Mutating a nanobody against PGDYG protein

The starting design is a nanobody of 121 residues, modelled against PGDYG protein or possibly just one domain of it.

Target sequence: MNYKVEVKCQAVQFDGNLVNMPNWFLDRFAVAKQNNEWLLFDDDNGESVIQLGDYVVLYPDDGLEIVPADVFATRFTAYA

Starting nanobody: QVQLQESGGGLVQPGGSLRLSCAASGRVRSINFDSWFRQAPGKEREFVATALFSLGRAFYADSVQGRFTVSRDNAKNTVYLQMNSLKPEDTAVYYCAINVTTLGGERSGYWGQGTQVTVSS

Co-folded model of the target and the binder:
């Protein structure tokens, strides 16, 4: 049997400054720039390379995904 | 709730030093990490430094490496940006962003209101 389910998540586009970051981002993540690379840090020593324009996606189970903008546009749909 | 007080800005000659402070007050147990960004007139806000205090790691923008240092005073719930060998290009409003653990055990992030630093030739 094949099943699917709609998963709702929170997402924000990384722009290299934190002016427009939502509280859920600020509550969990630090960012840094070194050697022309951006790094994203989460609570449990997670270190990831992130590019300007990538989306940071937070799932209900606290799962984290970094998604390039073009992939995000095809995989995710905004809702109200 | 948690309140931030930024201080330590001002006017300084090239080659001078300033220490910016970002003090957290209210329901704060500890400071987890601190980031500094700056914004010059007509420019985008840019990364300056991040310190991950539990990991003992710090990161600095190439333009400030070796001149700026982030530190923390746990007793005062205050973080500092020590700025040495200041250049006119360092002129900007400096913003601290901190992440704290509250007395309720939650992690919470906050921005300061900004502190003007002017390096005048």
């Amino acid at each position: 049997m094949n099943y699917k389910v709609e998963v709702k998540c929170q997402a924000v586009q990384f722009d290299g400054n934190l002016v427009n970051m939502p509280n859920w981002f600020l509550d969990r993540f630090a960012v840094a720039k070194q050697n022309n690379e951006w790094l994203l840090f989460d609570d449990d020593n997670g270190e990831s390379v992130i590019q300007l324009g990538d989306y940071v996606v937070l799932y209900p189970d606290d799962g984290l995904e970094i998604v390039p903008a073009d992939v995000f546009a095809t995989r995710f749909t905004a809702y109200a | 709730q948690v309140q931030l007080q930024e201080s330590g800005g001002g006017l300084v000659q090239p080659g001078g030093s300033l220490r910016l402070s970002c003090a957290a007050s209210g329901r704060v147990r500890s400071i987890n990490f601190d980031s500094w960004f700056r914004q010059a007139p007509g420019k985008e806000r840019e990364f300056v430094a991040t310190a991950l205090f539990s990991l003992g790691r710090a990161f600095y923008a190439d333009s400030v490496q070796g001149r700026f240092t982030v530190s923390r005073d746990n007793a005062k719930n205050t973080v500092y940006l020590q700025m040495n060998s200041l250049k006119p290009e360092d002129t900007a409003v400096y913003y601290c962003a901190i992440n704290v653990t509250t007395l309720g055990g939650e992690r919470s992030g906050y921005w300061g209101q900004g502190t003007q630093v002017t390096v005048s030739s």

Residues are numbered sequentially along each chain, not by an antibody scheme. The nanobody's CDR3 loop meets the target's helical Leu26 and Asp27 and reaches over to Asp43. CDR1 rests on the target's Phe29 and Ala30, while CDR2 covers the strands carrying Val31, Ala32 and Phe41. From the framework, Phe37 and Trp111 touch the target's Leu18, and Phe47 lies against its Ala32 and Lys33.

All structures and binding effects here come from computation, not experiment. Each candidate is made from the current lead and compared with it, and every mutation is in the nanobody.

What happens with Gly104 to Ser and Ser108 to Arg? Both are in CDR3, where Gly104 has no lasting target contact and Ser108 grazes the target's Asp27. Predicted binding is stronger, and this candidate becomes the current lead. Arg108 forms a salt bridge with Asp27 while Ser104 stays clear of the target, so the charge pair is the likelier cause, though neither mutation is tested alone.

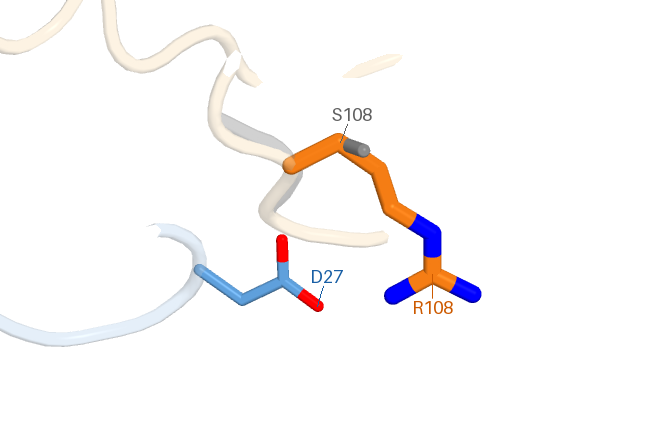
Ser108 to Arg beside the target's Asp27, with the old side chain gray, the new one orange and target residues blue. Only one of the repeated predictions is pictured each time, with dashes for its possible hydrogen bonds; the text counts only contacts that most of the models share.

How do Asn99 to Lys and Gly109 to Ser fare? In CDR3, Asn99 hydrogen bonds to the target's backbone at Leu26 and Asp27, and the Gly109 backbone bonds to Asp27. The modelled interaction gets much weaker. Ser109 adds bonds in this area, but Lys99 shifts to the target's Arg28 and the Arg108 salt bridge disappears. Lysine may be too long to reproduce asparagine's close backbone contacts.

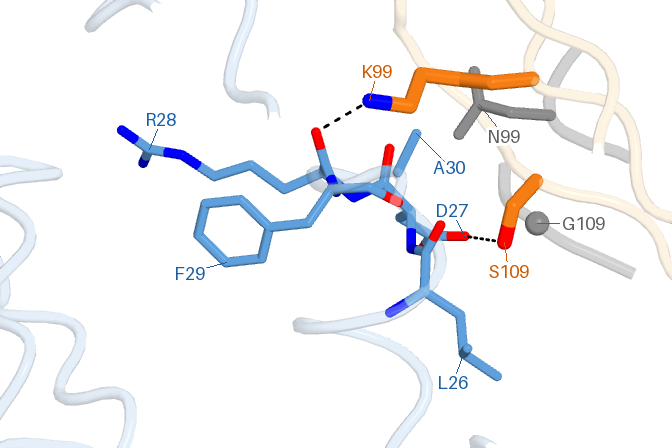
Asn99 to Lys and Gly109 to Ser, with target residues Leu26 through Ala30.

What about Ser35 to Asn with Asn99 to Met? Ser35, in CDR1, only brushes the target's Leu18 and Val31, while Asn99 holds its backbone bonds. Predicted affinity decreases. Asn35 gains a bond to the target's Val31 backbone, but Met99, lacking a polar tip, merely rests on Asp27, and the Arg108 salt bridge is lost. These losses may outweigh the new bond.

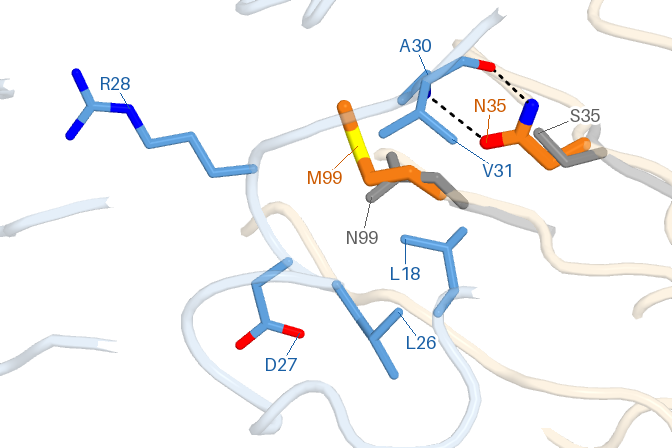
Asn99 to Met and Ser35 to Asn, with the target's Leu18, Leu26, Asp27, Ala30 and Val31.

Where do Phe59 to Leu and Gly109 to Glu take the design? Phe59, in CDR2, covers the target's Ala32, Gln34, Leu39 and Phe41, and Gly109 bonds to Asp27 through its backbone. The result is a predicted loss. Leu59 no longer reaches Leu39. Glu109 keeps the backbone bond and touches the target's Leu26, but brings a negative charge near Asp27, which is plausibly unfavorable.

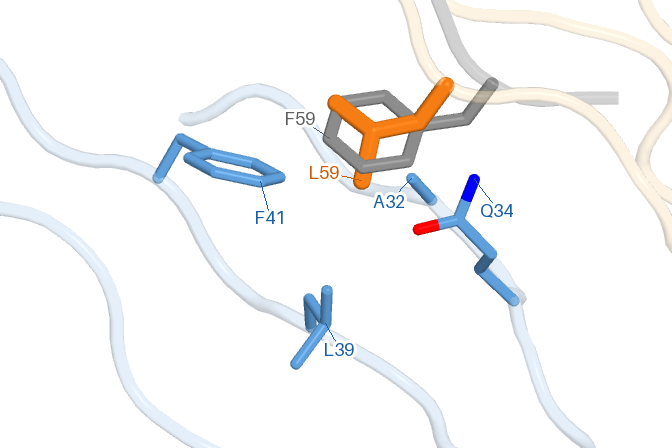
Phe59 to Leu among the target's Ala32, Gln34, Leu39 and Phe41.

What comes of Phe33 to Tyr and Asn99 to Asp? Phe33, in CDR1, lies on the target's Phe29 and Ala30, and Asn99 bonds to the helix backbone. Predicted binding is weaker. Tyr33 keeps the packing and adds a hydrogen bond to the target's Asp43, but Asp99 hardly makes contact. Aspartate has asparagine's shape without its hydrogen bond donor, a likely handicap facing backbone carbonyls.

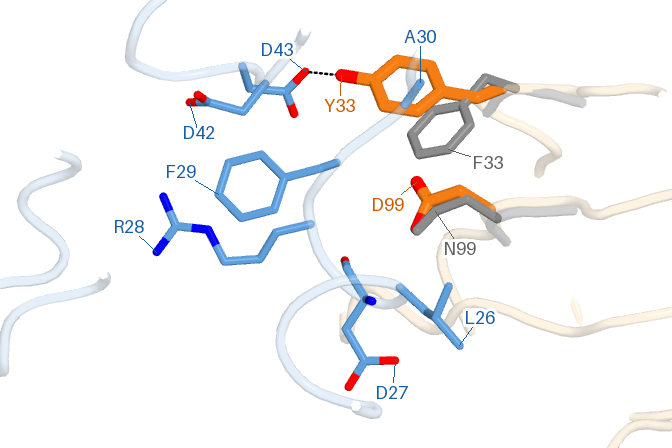
Phe33 to Tyr and Asn99 to Asp, with target residues Leu26 through Ala30, Asp42 and Asp43.

And if Phe59 to Leu is paired with Gly109 to Ser? The old residues again supply packing around the target's Phe41 and a backbone bond to its Asp27. Predicted affinity increases, and both mutations carry forward. Ser109 touches the target's Leu26 and bonds to its backbone, while the nanobody's Asp62 gains bonds to the target's backbone at Asn35 and Asn36. Only position 109 differs from the earlier Leu59 candidate, so serine suits it better than glutamate, perhaps by being small and neutral.

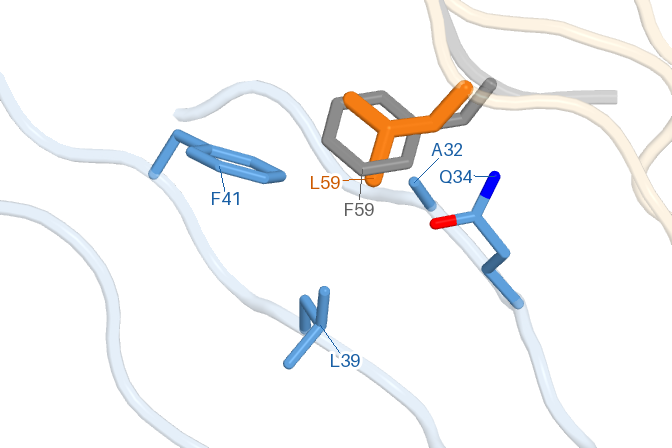
Phe59 to Leu, shown with the target's Ala32, Gln34, Leu39 and Phe41.

How does CDR2 respond to Leu52 to Thr and Ser54 to Asn? Leu52 leans on the target's Phe41, and Ser54 has no regular partner. The modelled interaction gets weaker. Thr52 still touches Phe41 and Asn54 bonds to the target's Asp43, but the nanobody's Arg107 now lies near the target's like-charged Arg28, and framework contacts with the target's Asn17 fade. The contacts don't single out a cause.

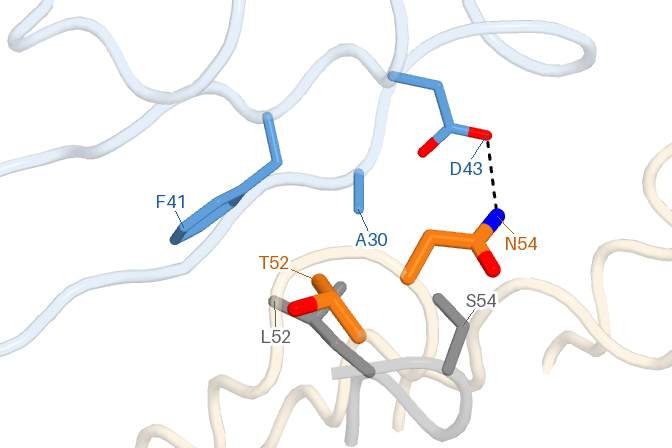
Leu52 to Thr and Ser54 to Asn, with the target's Ala30, Phe41 and Asp43.

What follows from Ser35 to Lys, Thr50 to Pro, Leu52 to Phe and Arg107 to Leu? Ser35 grazes the target's Val31, Thr50 bonds to that residue's backbone, Leu52 touches Phe41, and Arg107 pairs with Asp43. The predicted loss is large, with no reliable placement of the nanobody. Leucine cannot form the salt bridge and proline could distort the CDR2 strand, but the effects cannot be separated.

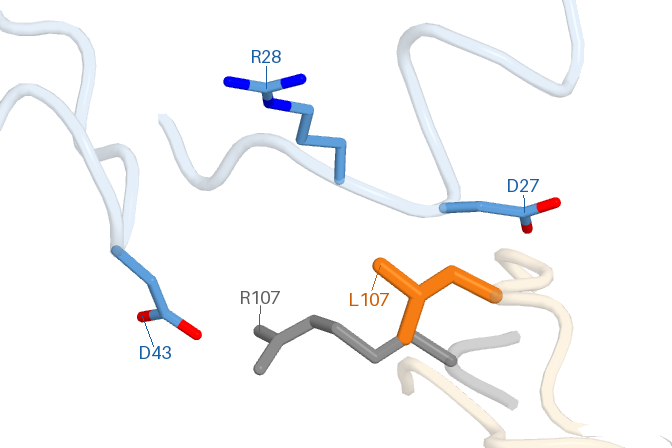
Arg107 to Leu, overlaid on the earlier design's pose, with the target's Asp27, Arg28 and Asp43.

What do Arg57 to Tyr and Asn99 to Pro do? Arg57, in CDR2, touches the target's Phe41 and forms a salt bridge with its Glu47, while Asn99 bonds to the Asp27 backbone. Predicted binding is far weaker, and the pose becomes uncertain. Proline cannot donate that bond and may bend the base of CDR3, though Tyr57 could also contribute.

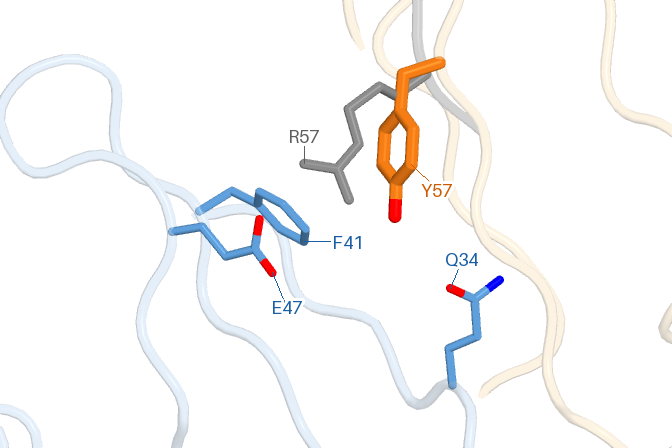
Arg57 to Tyr, overlaid on the earlier design's pose, with the target's Gln34, Phe41 and Glu47.

What is the effect of Thr50 to His and Leu59 to Tyr? Thr50 bonds to the target's Val31 backbone, and Leu59 sits on Ala32, Gln34 and Phe41. Predicted affinity decreases sharply, and no dependable complex emerges. Bulkier, partly polar rings at both positions may crowd the target's strands.

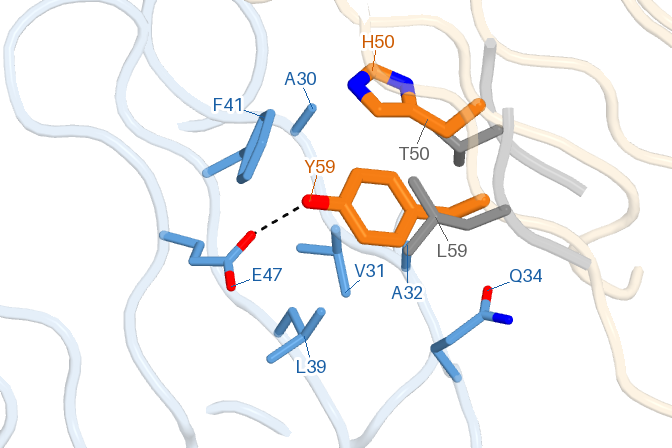
Leu59 to Tyr and Thr50 to His, with the target's Val31, Ala32, Gln34 and Phe41.

How about Thr50 to Val, Ser54 to Asn, Arg57 to Gly and Ser109 to Ala? Thr50 bonds to the target's Val31, Ser54 is unengaged, Arg57 contacts Phe41 and Glu47, and Ser109 bonds to Leu26 and Asp27. The modelled interaction gets stronger, and this becomes the current lead. Val50 only skims the target, Gly57 loses contact, and Ala109 keeps just the backbone bond to Asp27. However, Asn54 bonds to the target's Asp43, Phe33 moves onto the target's Phe41 and Asp42, and the nanobody's Phe47 reaches Val31. Better packing may repay the lost polar contacts, though no single mutation can take the credit.

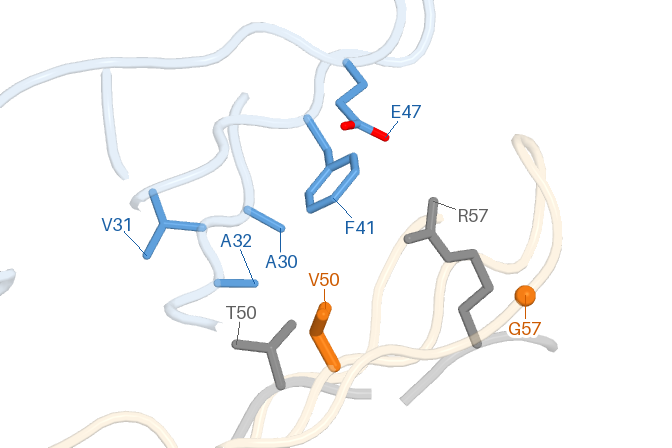
Thr50 to Val and Arg57 to Gly, with the target's Ala30, Val31, Ala32, Phe41 and Glu47.

What happens with Phe33 to Pro, Leu55 to Trp, Arg108 to Lys and Ala109 to Gln? Phe33 now covers the target's Ala30, Phe41 and Asp42, and Leu55 in CDR2 touches Phe41, Asp43 and Gly46. Arg108 only grazes Asp27, to which Ala109 bonds. The modelled interaction gets far weaker, leaving the pose in doubt. Removing a central aromatic ring while enlarging other side chains could spoil the fit.

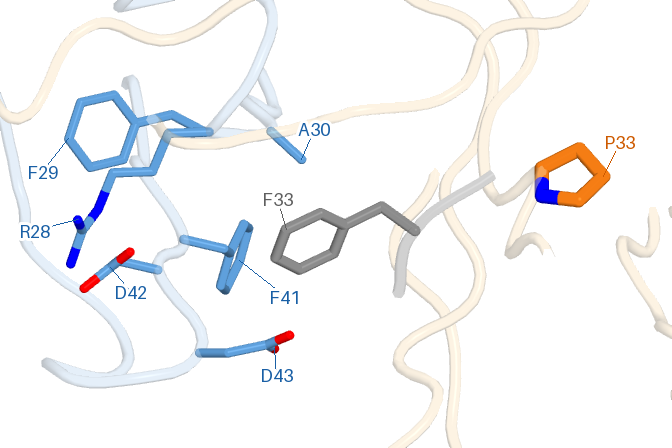
Phe33 to Pro, overlaid on the earlier design's pose, with the target's Ala30, Phe41 and Asp42.

How do Leu52 to Thr and Ala58 to Ser compare? Leu52 rests on the target's Phe41, and Ala58, also in CDR2, makes no consistent contact. Predicted binding is weaker. Thr52 still meets Phe41 and Ser58 stays unengaged, but Asn54 loses its bond to the target's Asp43 and Arg107 its salt bridge to Asp42. The cost may come indirectly from a shift in CDR2.

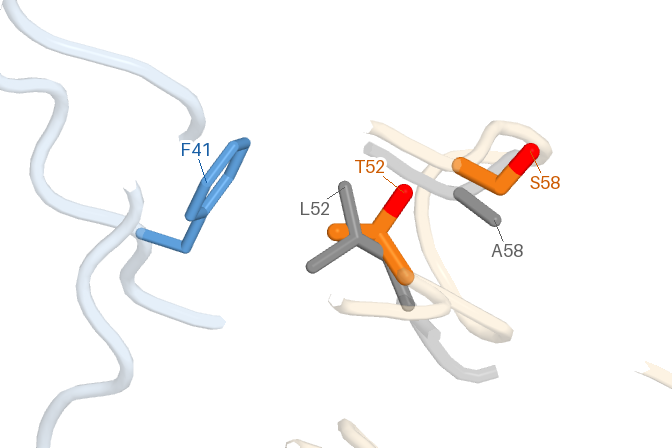
Leu52 to Thr and Ala58 to Ser, with the target's Phe41.

And Leu52 to Thr with Leu59 to Phe? Both leucines touch the target's Phe41, and Leu59 also meets Ala32. Predicted affinity is about the same, so the current lead stays. Thr52 remains on Phe41, and Phe59 trades Ala32 for Leu39. Threonine is thus tolerable in this pairing, perhaps because the larger ring makes up for its smaller surface.

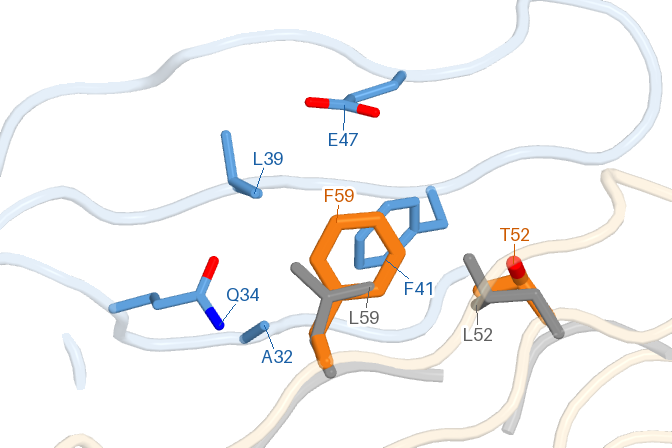
Leu59 to Phe and Leu52 to Thr, with the target's Ala32, Leu39 and Phe41.

What results from Phe33 to Ser and Ala109 to Lys? Phe33 spans the target's Ala30, Phe41 and Asp42, and the Ala109 backbone bonds to Asp27. There is a large predicted loss, and the nanobody finds no convincing position. Serine would leave a gap where the ring was, and lysine may be too long for position 109. Either could be responsible.

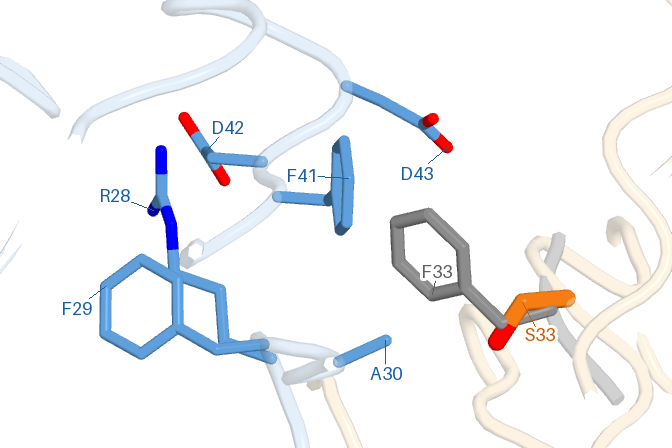
Phe33 to Ser, overlaid on the earlier design's pose, with the target's Ala30, Phe41 and Asp42.

What about Asn54 to Gln and Asn99 to Ser? Asn54 bonds to the target's Asp43, and Asn99 to the backbone of Leu26 and Asp27. Predicted affinity decreases. Gln54 touches Asp43 without bonding, Ser99 keeps only the bond to Asp27, and Phe33 slides off the target's Phe41 and Asp42. Asparagine's reach seems a better match at both sites.

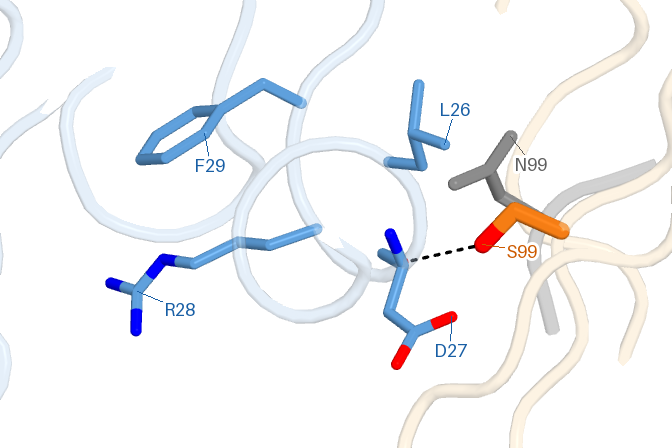
Asn99 to Ser beside target residues Leu26 through Phe29.

Where do Leu59 to Lys and Asn99 to Asp leave things? Leu59 lies on the target's Ala32 and Phe41, and Asn99 bonds to the helix backbone. Predicted binding is much weaker. Lys59 keeps the packing and adds a salt bridge to the target's Glu47, but Asp99 again nearly loses contact, and Arg107 parts from the target's Asp42. The new charge pair apparently cannot offset these losses.

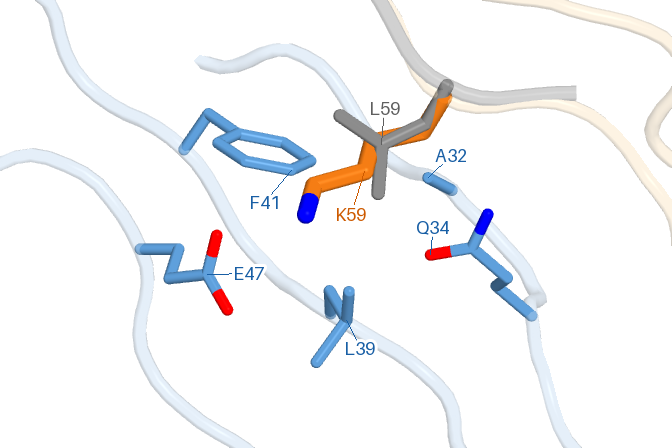
Leu59 to Lys, with the target's Ala32, Phe41 and Glu47.

How do Asn54 to His, Leu59 to Thr, Arg107 to Leu and Ala109 to Thr play out? Asn54 bonds to the target's Asp43, Leu59 touches Ala32 and Phe41, and Ala109 bonds to Asp27. Arg107 lies against the target's Arg28 and forms salt bridges with Asp42 and Asp44. Predicted affinity decreases steeply, with no trustworthy pose. Losing the positive charge beside those aspartates is one plausible cause among several.

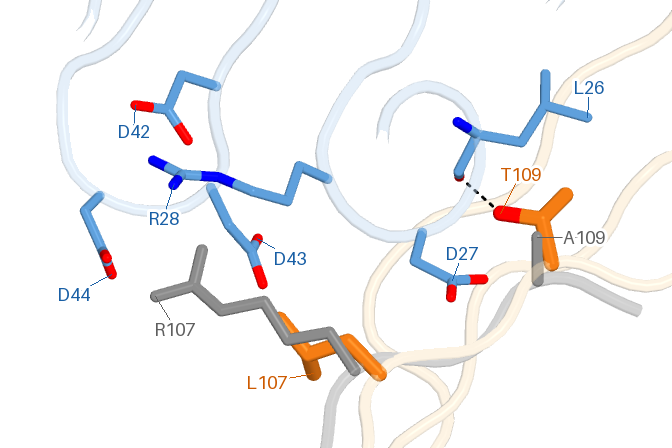
Arg107 to Leu and Ala109 to Thr, with the target's Asp27, Arg28, Asp42 and Asp44.

What do Ser35 to Pro and Leu52 to Asp bring? Ser35 just brushes the target's Ala30, and Leu52 sits on its Phe41. The modelled interaction gets much weaker, and the arrangement is unresolved. Proline may disrupt the nanobody's strand, while aspartate would put a charge against a hydrophobic ring.

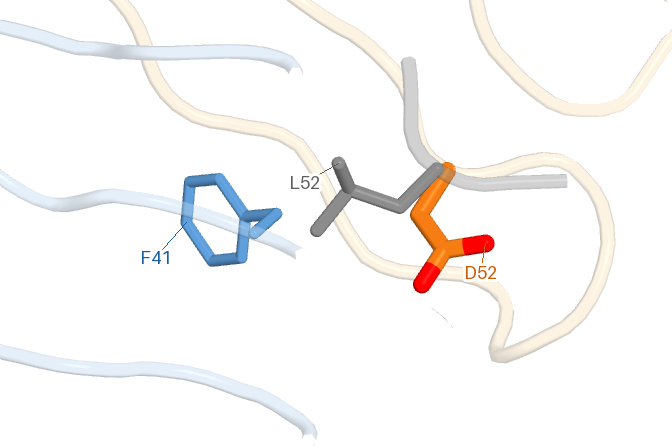
Leu52 to Asp, overlaid on the earlier design's pose, with the target's Phe41.

The best design overall carries Thr50 to Val, Ser54 to Asn, Arg57 to Gly, Phe59 to Leu, Gly104 to Ser, Ser108 to Arg and Gly109 to Ala. Its predicted binding is far stronger than the starting design's, and its interface is modelled with confidence.

Final nanobody: QVQLQESGGGLVQPGGSLRLSCAASGRVRSINFDSWFRQAPGKEREFVAVALFNLGGALYADSVQGRFTVSRDNAKNTVYLQMNSLKPEDTAVYYCAINVTTLSGERRAYWGQGTQVTVSS

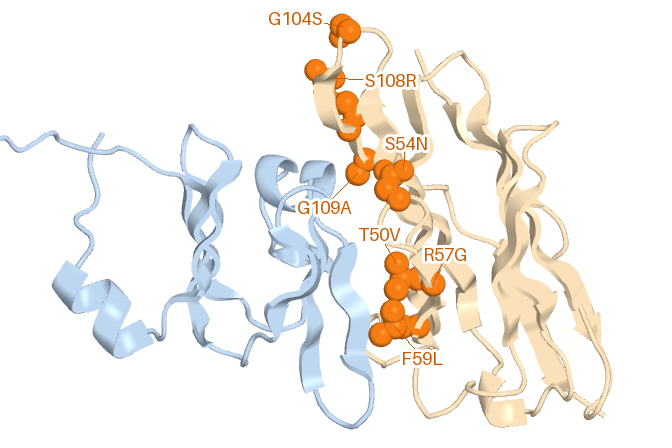
The whole final complex, with the target pale blue, the nanobody pale orange and side chains that differ from the start as orange spheres.

The predictions favor a hydrophobic cover over the target's Ala30, Ala32 and Phe41, with an aromatic ring at nanobody position 33, leucine at 52 and 55, and leucine or phenylalanine at 59. Framework residues Phe37, Phe47 and Trp111 extend that cover toward the target's Leu18. At the target's Leu26 and Asp27, they favor Asn99 as a backbone hydrogen bond donor and a small, neutral residue at 109. The target's acidic stretch from Asp42 to Asp44 suits Asn54 and a positive Arg107, whereas a salt bridge to its Glu47 appears dispensable.

Most mutations come in groups, so the cautions are inferences too. The predictions argue against replacing Asn99, stripping the ring from 33 or the charge from 107, placing a long or charged side chain at 109 or an acid at 52, and introducing proline at 33, 35, 50 or 99.